# Side-chain changes in a nanobody designed against an FDX-ACB domain

The target was the FDX-ACB domain of the phenylalanine–tRNA ligase beta subunit from Burkholderia mallei.

Target sequence: SKFPPVRRDIAVVVDQKVEVQALFDEMKKALADDACKFVQRVALFDEFRAKSNTSGGLSAHEKSLAFRVTLQDAAGTLQDETVDQAIQTLVDRMARVYGARLR

Starting nanobody, numbered sequentially along the chain: QVQLQESGGGLVQPGGSLRLSCAASGFSITRSLMNWVRQAPGEGREWVSSIRVIYNSIYYADSVKGRFTIARDNVKNTLYLLMDSLKSDDTAVYYCARKRLYMTPRSGDYQSWGQGTQVTVSS

All structures and outcomes were computed, and none was confirmed by experiment.

Round 1. In the binder's CDR2 loop, Tyr55 was changed to Glu and Tyr59 to Ile. Tyr55 had rested against target Leu102, while Tyr59 had lain against target Arg103 and hydrogen-bonded to the backbone of both. The variant was predicted to bind far less avidly than the starting design. It could not be placed reliably on the target, and the loss of either aromatic ring may have been responsible.

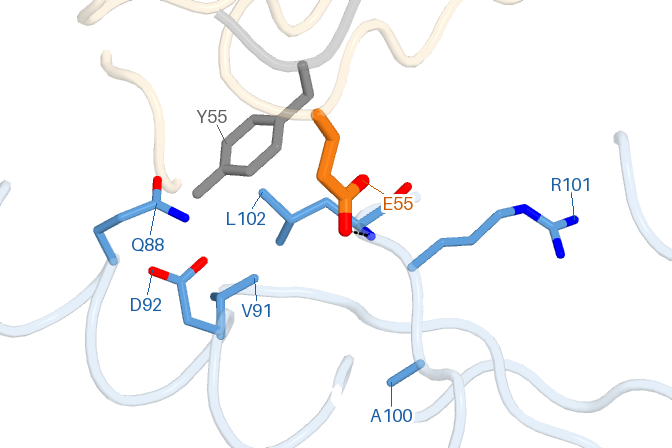
Binder Tyr55 (gray) to Glu (orange), with target residues in blue, including Gln88, Val91, Asp92 and Leu102. Throughout, dashed lines are the polar contacts of just the one model drawn; the description keeps to bonds found in a majority of the models.

Round 2. Binder Arg100 in CDR3, which lay against target Arg8 despite their shared positive charge, was changed to Pro. The change strongly disfavored predicted binding. No dependable complex emerged, suggesting that any relief from repulsion was outweighed by losing the arginine or constraining the loop.

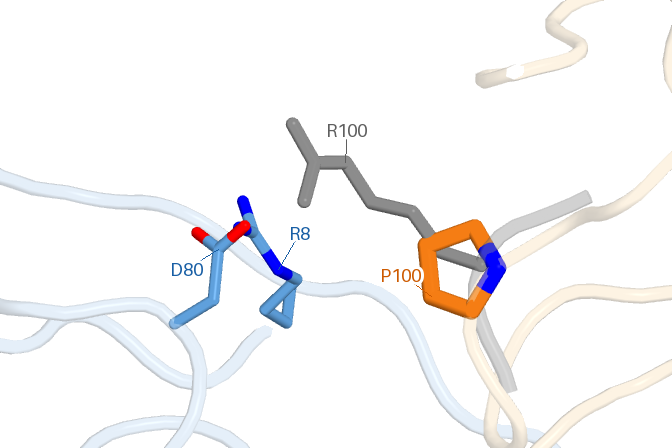
Binder Arg100 to Pro, with target Arg8 and Asp80.

Round 3. Binder Tyr59 to Ile was combined with Arg100 to Asp, replacing residues that met target Leu102 and Arg103, and target Arg8, respectively. Modelled binding was much weaker than for the starting design. The new contacts were uncertain; a negative charge intuitively suits Arg8, but it did not make this pair succeed.

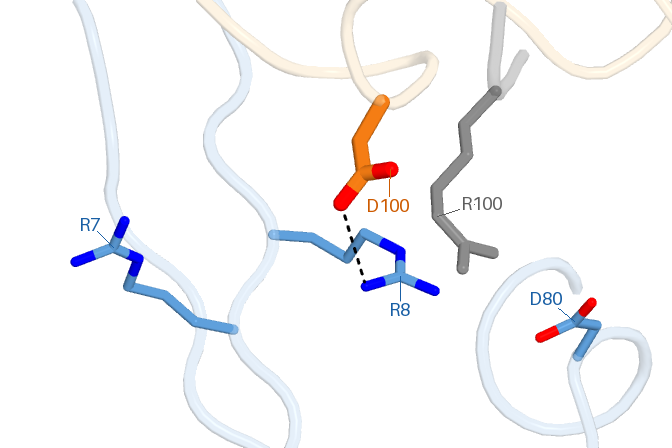
Binder Arg100 to Asp, with target Arg7, Arg8 and Asp80.

Round 4. Binder Tyr59, beside target Leu102 and Arg103, was changed to Lys, and CDR3 Arg106, which grazed target Gly56, to Asn. The predicted result was poorer binding, although the drop was smaller than in the preceding rounds. With no reliable placement of the binder, contacts could not explain that difference.

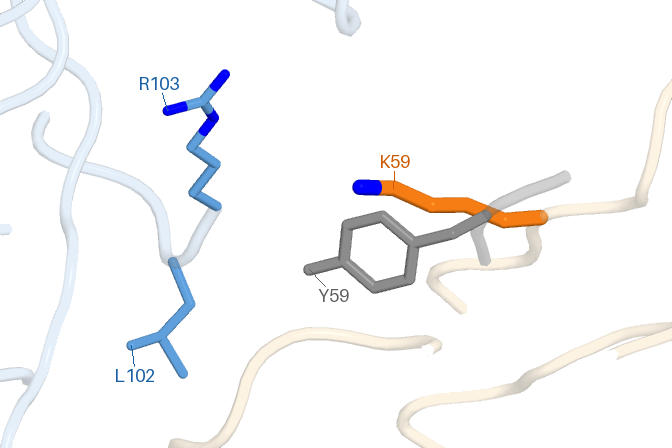
Binder Tyr59 to Lys, with target Leu102 and Arg103.

Round 5. Binder Arg31 in CDR1 was changed to Lys, and Arg106 to Ala. The former had lightly touched target Glu81 and Asp84, the latter target Gly56. The variant was expected to bind far less avidly than the best design so far. Its position was unresolved, but at least one arginine apparently mattered more than its light contacts suggested.

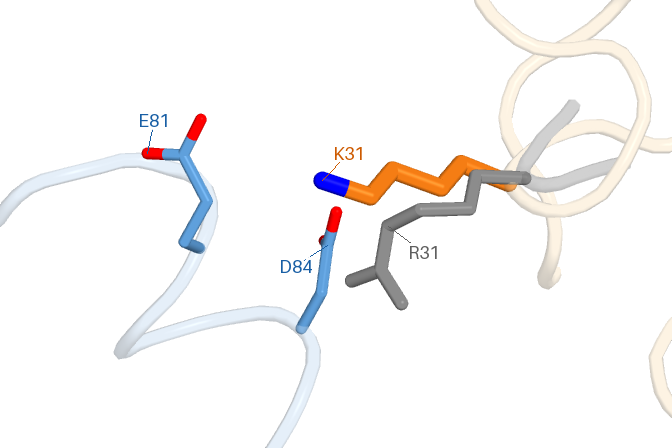
Binder Arg31 to Lys, with target Glu81 and Asp84.

Round 6. Binder Tyr59, hydrogen-bonded to the target backbone, was changed to Met, and CDR3 Pro105, which brushed target Arg103, to Ala. Together the changes strongly disfavored computed binding. The model gave no trustworthy arrangement, and this round alone could not separate their effects.

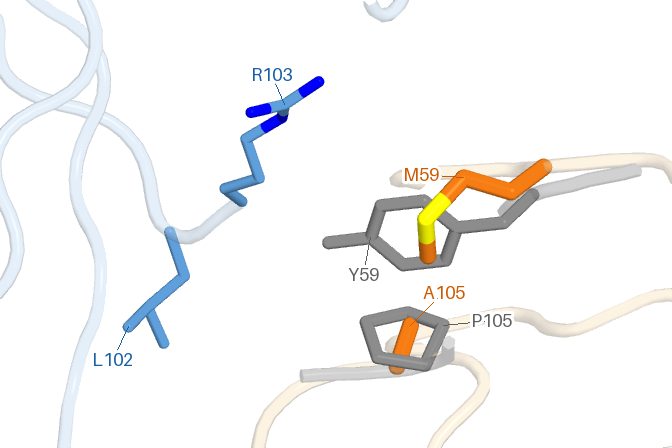
Binder Tyr59 to Met and Pro105 to Ala, with target Leu102 and Arg103.

Round 7. Binder Tyr59, the partner of target Leu102 and Arg103, was changed to Met on its own. Predicted binding was much weaker than for the best design so far. No new contacts could be assigned, but this change was enough to account for the previous loss. Methionine is hydrophobic and flexible, and probably could not replace a flat ring bearing a hydrogen-bond donor.

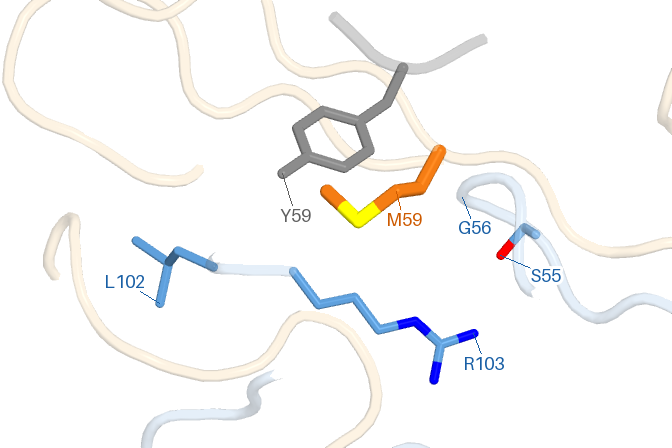
Binder Tyr59 to Met, with target Ser55, Gly56, Leu102 and Arg103.

Round 8. Binder Tyr102 in CDR3 was changed to Phe. It had nestled among target Ile10, Leu102 and the helix residues Asp84, Ile87, Gln88 and Val91. The prediction was for far poorer binding, without a well-defined complex. Since only the hydroxyl was removed, this partly hydrophobic site appeared to need a polar tip on the ring.

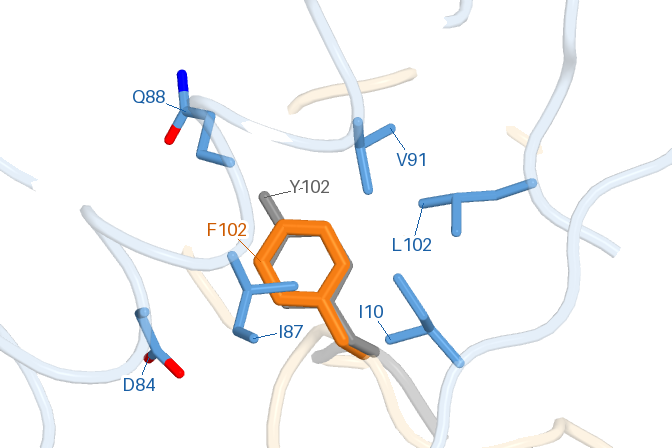
Binder Tyr102 to Phe, with target Ile10, Asp84, Ile87, Gln88, Val91 and Leu102.

Round 9. In the binder's CDR3, Thr104 was changed to Asn, Arg106 to Tyr and Asp109 to Asn. Thr104 had brushed target Ala11 and Arg103, Arg106 had grazed target Gly56, and Asp109 had made no lasting contact. The variant was predicted to bind more avidly than the starting design, and all three changes were kept. Tyr106 lay against target Gly56 and Arg103, while neither asparagine added contacts. Binder Tyr59 lost its bond to target Leu102, and binder Tyr102 its contact with target Ile10. A ring plausibly suited target Arg103 better than another positive charge, although its contribution was not isolated.

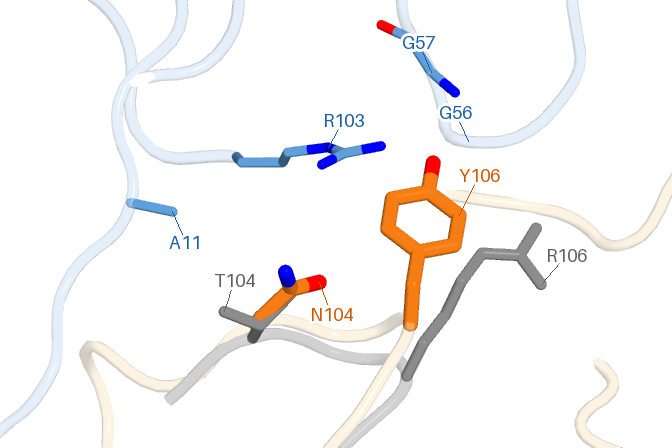
Binder Arg106 to Tyr and Thr104 to Asn, with target Ala11, Gly56, Gly57 and Arg103.

Round 10. Binder Arg31, lightly touching target Glu81 and Asp84, was changed to Lys, and Tyr59, which lay against target Arg103 and bonded to its backbone, to Phe. The pair strongly disfavored modelled binding and left the binder's position uncertain. Charge and ring were both preserved, so the cause was probably the missing guanidinium group, the missing hydroxyl, or both.

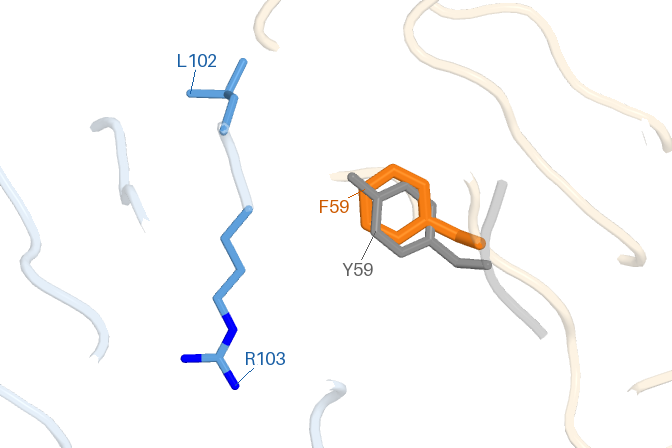
Binder Tyr59 to Phe, with target Leu102 and Arg103.

Round 11. Binder Arg100, against target Arg8, was changed to Ser, and Tyr106, against target Gly56 and Arg103, to Phe. Computed binding was much weaker than for the best design so far. No reliable contacts emerged, and because Arg100 was also replaced, the result did not establish a need for the Tyr106 hydroxyl.

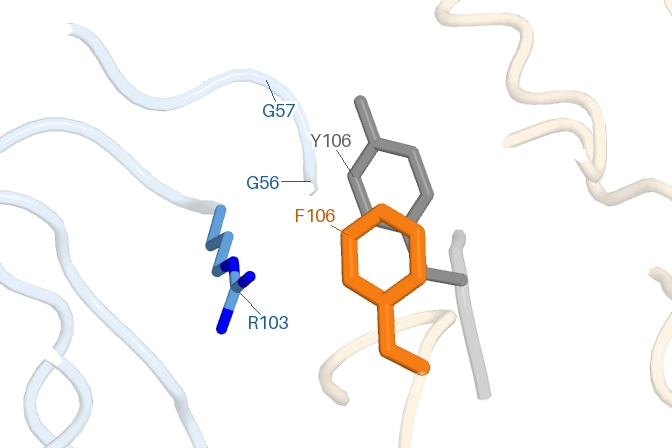
Binder Tyr106 to Phe, with target Gly56, Gly57 and Arg103.

Round 12. In CDR3, binder Leu101, which had no stable target contact, was changed to Arg, and Pro105, by then resting on target Arg103, to Val. The predicted result was improved binding, and both changes were carried forward. Val105 kept that contact and added a backbone-to-backbone hydrogen bond with target Arg103. Binder Arg101 brushed target Asp84 and Gln88, and binder Asn104 settled against target Ala11 and Arg103. Valine has the backbone NH that proline lacks, which may explain the new bond, though Arg101 near an acidic residue could also have helped.

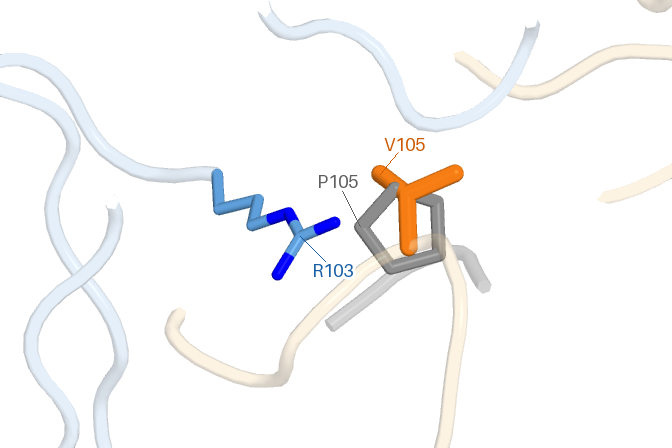
Binder Pro105 to Val, with target Arg103.

Round 13. Binder Arg52 in CDR2 was changed to Tyr, and Tyr106 back to Arg. Arg52 had leaned on target Leu102 and hydrogen-bonded to the Arg103 backbone; Tyr106 had covered target Gly56, Gly57 and Arg103. The variant was expected to bind far less avidly than the best design so far. Its placement was unreliable, perhaps because two partners of target Arg103 were replaced at once.

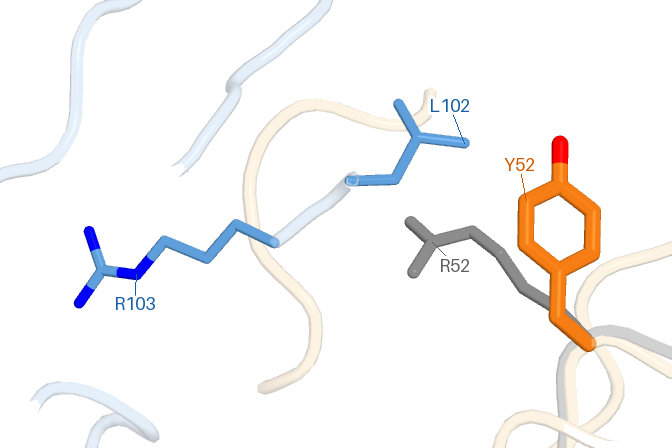
Binder Arg52 to Tyr, overlaid on the earlier design's pose, with target Leu102 and Arg103.

Round 14. Binder Arg52, Tyr59 and Val105 were each changed to Trp. All had hydrogen-bonded to the target backbone at Leu102 or Arg103. The changes strongly disfavored predicted binding, and no clear binding mode was found. Three bulky rings may have crowded this short segment or disrupted its hydrogen bonds.

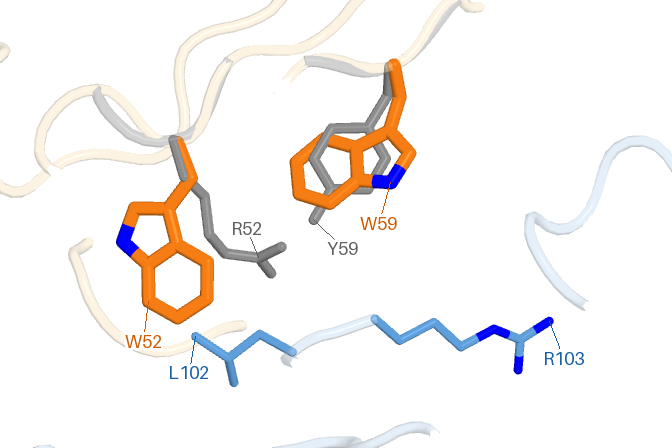
Binder Arg52 to Trp and Tyr59 to Trp, overlaid on the earlier design's pose, with target Leu102 and Arg103.

Round 15. Binder Ile58 in CDR2, without a steady target contact, was changed to Thr, and Met103 in CDR3, which grazed target Arg103, to Ser. Modelled binding was stronger than for the best design so far, and both changes were kept. Neither new residue touched the target consistently, so contacts did not explain the gain.

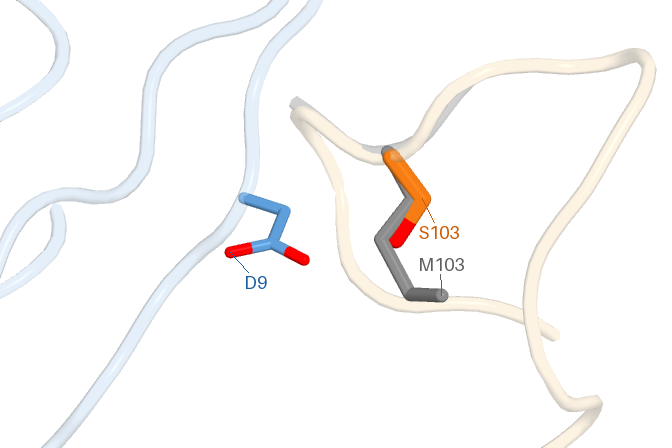
Binder Met103 to Ser, with target Asp9.

Round 16. Binder Ile54 in CDR2, in slight contact with target Gln88, was changed to Pro. The prediction was for improved binding, and the change was retained. Pro54 only brushed target Gln88 and Leu102, but binder Arg31 now lay against target Glu81, and binder Tyr55 met target Val91 and hydrogen-bonded to the Asp92 backbone. Proline restricts the backbone and may have held CDR2 in a shape that fitted the target helix better.

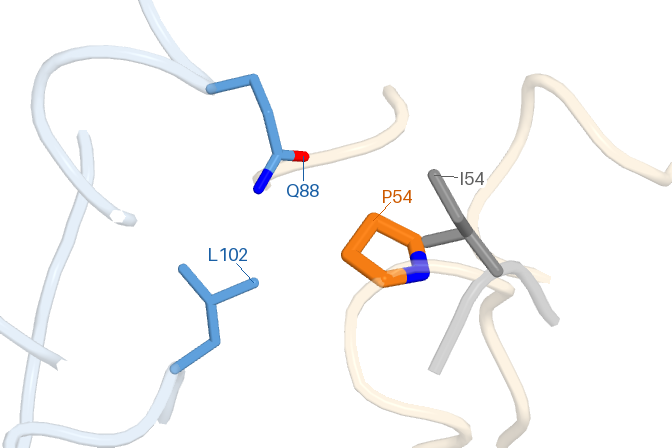
Binder Ile54 to Pro, with target Gln88 and Leu102.

Round 17. Binder Arg100, still against target Arg8, was changed to Pro in this updated design. The variant was predicted to bind far less avidly than the best design so far. Pro100 made no lasting target contact, suggesting that the long arginine side chain was worth more than the repulsion it incurred.

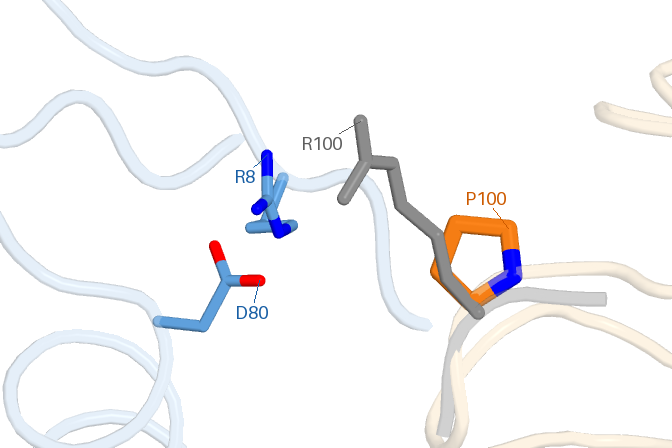
Binder Arg100 to Pro, with target Arg8 and Asp80.

Round 18. Binder Arg100, beside target Arg8, was changed to Thr, and Ser103, by then grazing target Arg103, to Asp. The pair strongly disfavored computed binding. Thr100 scarcely reached target Arg8, and Asp103 brushed target Asp9 and Arg103. Binder Tyr59 lost its hold on target Leu102 and Arg103, and binder Arg101 its packing against target Asp84. The shorter residue at 100, an acid near target Asp9, or both may have unsettled the interface.

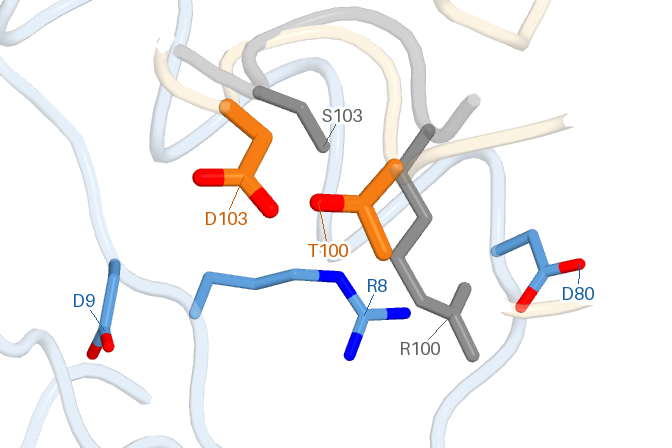
Binder Arg100 to Thr and Ser103 to Asp, with target Arg8, Asp9 and Asp80.

Round 19. Binder Arg100, the neighbor of target Arg8, was changed to Ser alone. Modelled binding was much weaker than for the best design so far. Ser100 had no stable target contact, and packing was lost between binder Tyr55 and target Leu102 and between binder Arg101 and target Asp84. Since serine also fared badly, the losses with proline probably reflected the missing arginine and not merely a stiffer backbone.

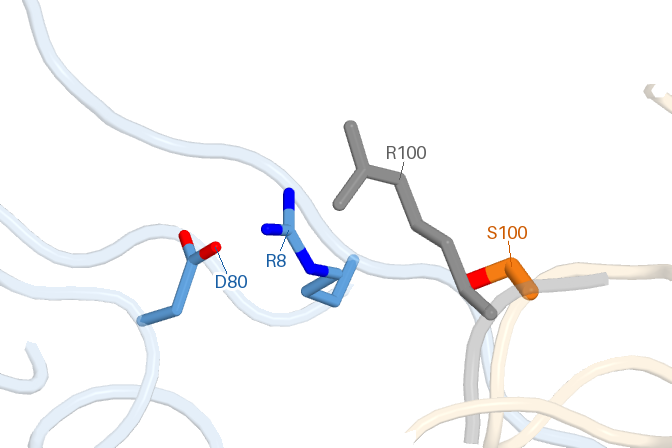
Binder Arg100 to Ser, with target Arg8 and Asp80.

The best design overall came from round 16 and was predicted to bind far better than the start. It carried Ile54 to Pro, Ile58 to Thr, Leu101 to Arg, Met103 to Ser, Thr104 to Asn, Pro105 to Val, Arg106 to Tyr and Asp109 to Asn, and its interface was modelled with confidence.

Final sequence: QVQLQESGGGLVQPGGSLRLSCAASGFSITRSLMNWVRQAPGEGREWVSSIRVPYNSTYYADSVKGRFTIARDNVKNTLYLLMDSLKSDDTAVYYCARKRRYSNVYSGNYQSWGQGTQVTVSS

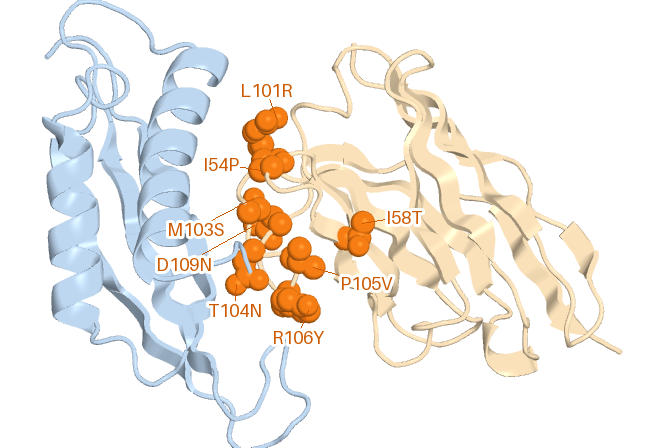
The final complex, with the target pale blue, the binder pale orange and side chains that differ from the start as orange spheres.

The predictions favored a binder that surrounded the target's terminal Leu102 and Arg103 and hydrogen-bonded to their backbone. This involved arginine at binder position 52, tyrosine at 59 and a residue with a free backbone NH, here valine, at 105. Binder Tyr106 laid a ring against target Gly56, Gly57 and Arg103, while Asn104 met target Ala11 and Arg103.

Along the target helix, they favored tyrosines that both packed and hydrogen-bonded. Binder Tyr55 rested on target Val91 and bonded to Gln88 and Asp92, apparently helped by proline at binder position 54. Binder Tyr102 lay against target Asp84, Ile87 and Leu102 and bonded to Gln88. Arginines suited the acidic patch, where binder Arg31 formed a salt bridge with target Asp84 and binder Arg101 lay against the same residue.

The predictions also favored keeping binder Arg100 despite the like charge on target Arg8. The clearest changes to avoid were shortening that residue, removing the Tyr102 hydroxyl and replacing Tyr59. Changes at binder Arg31 and Arg52, and tryptophans around the target's terminus, were also disfavored, but were tested only in combinations.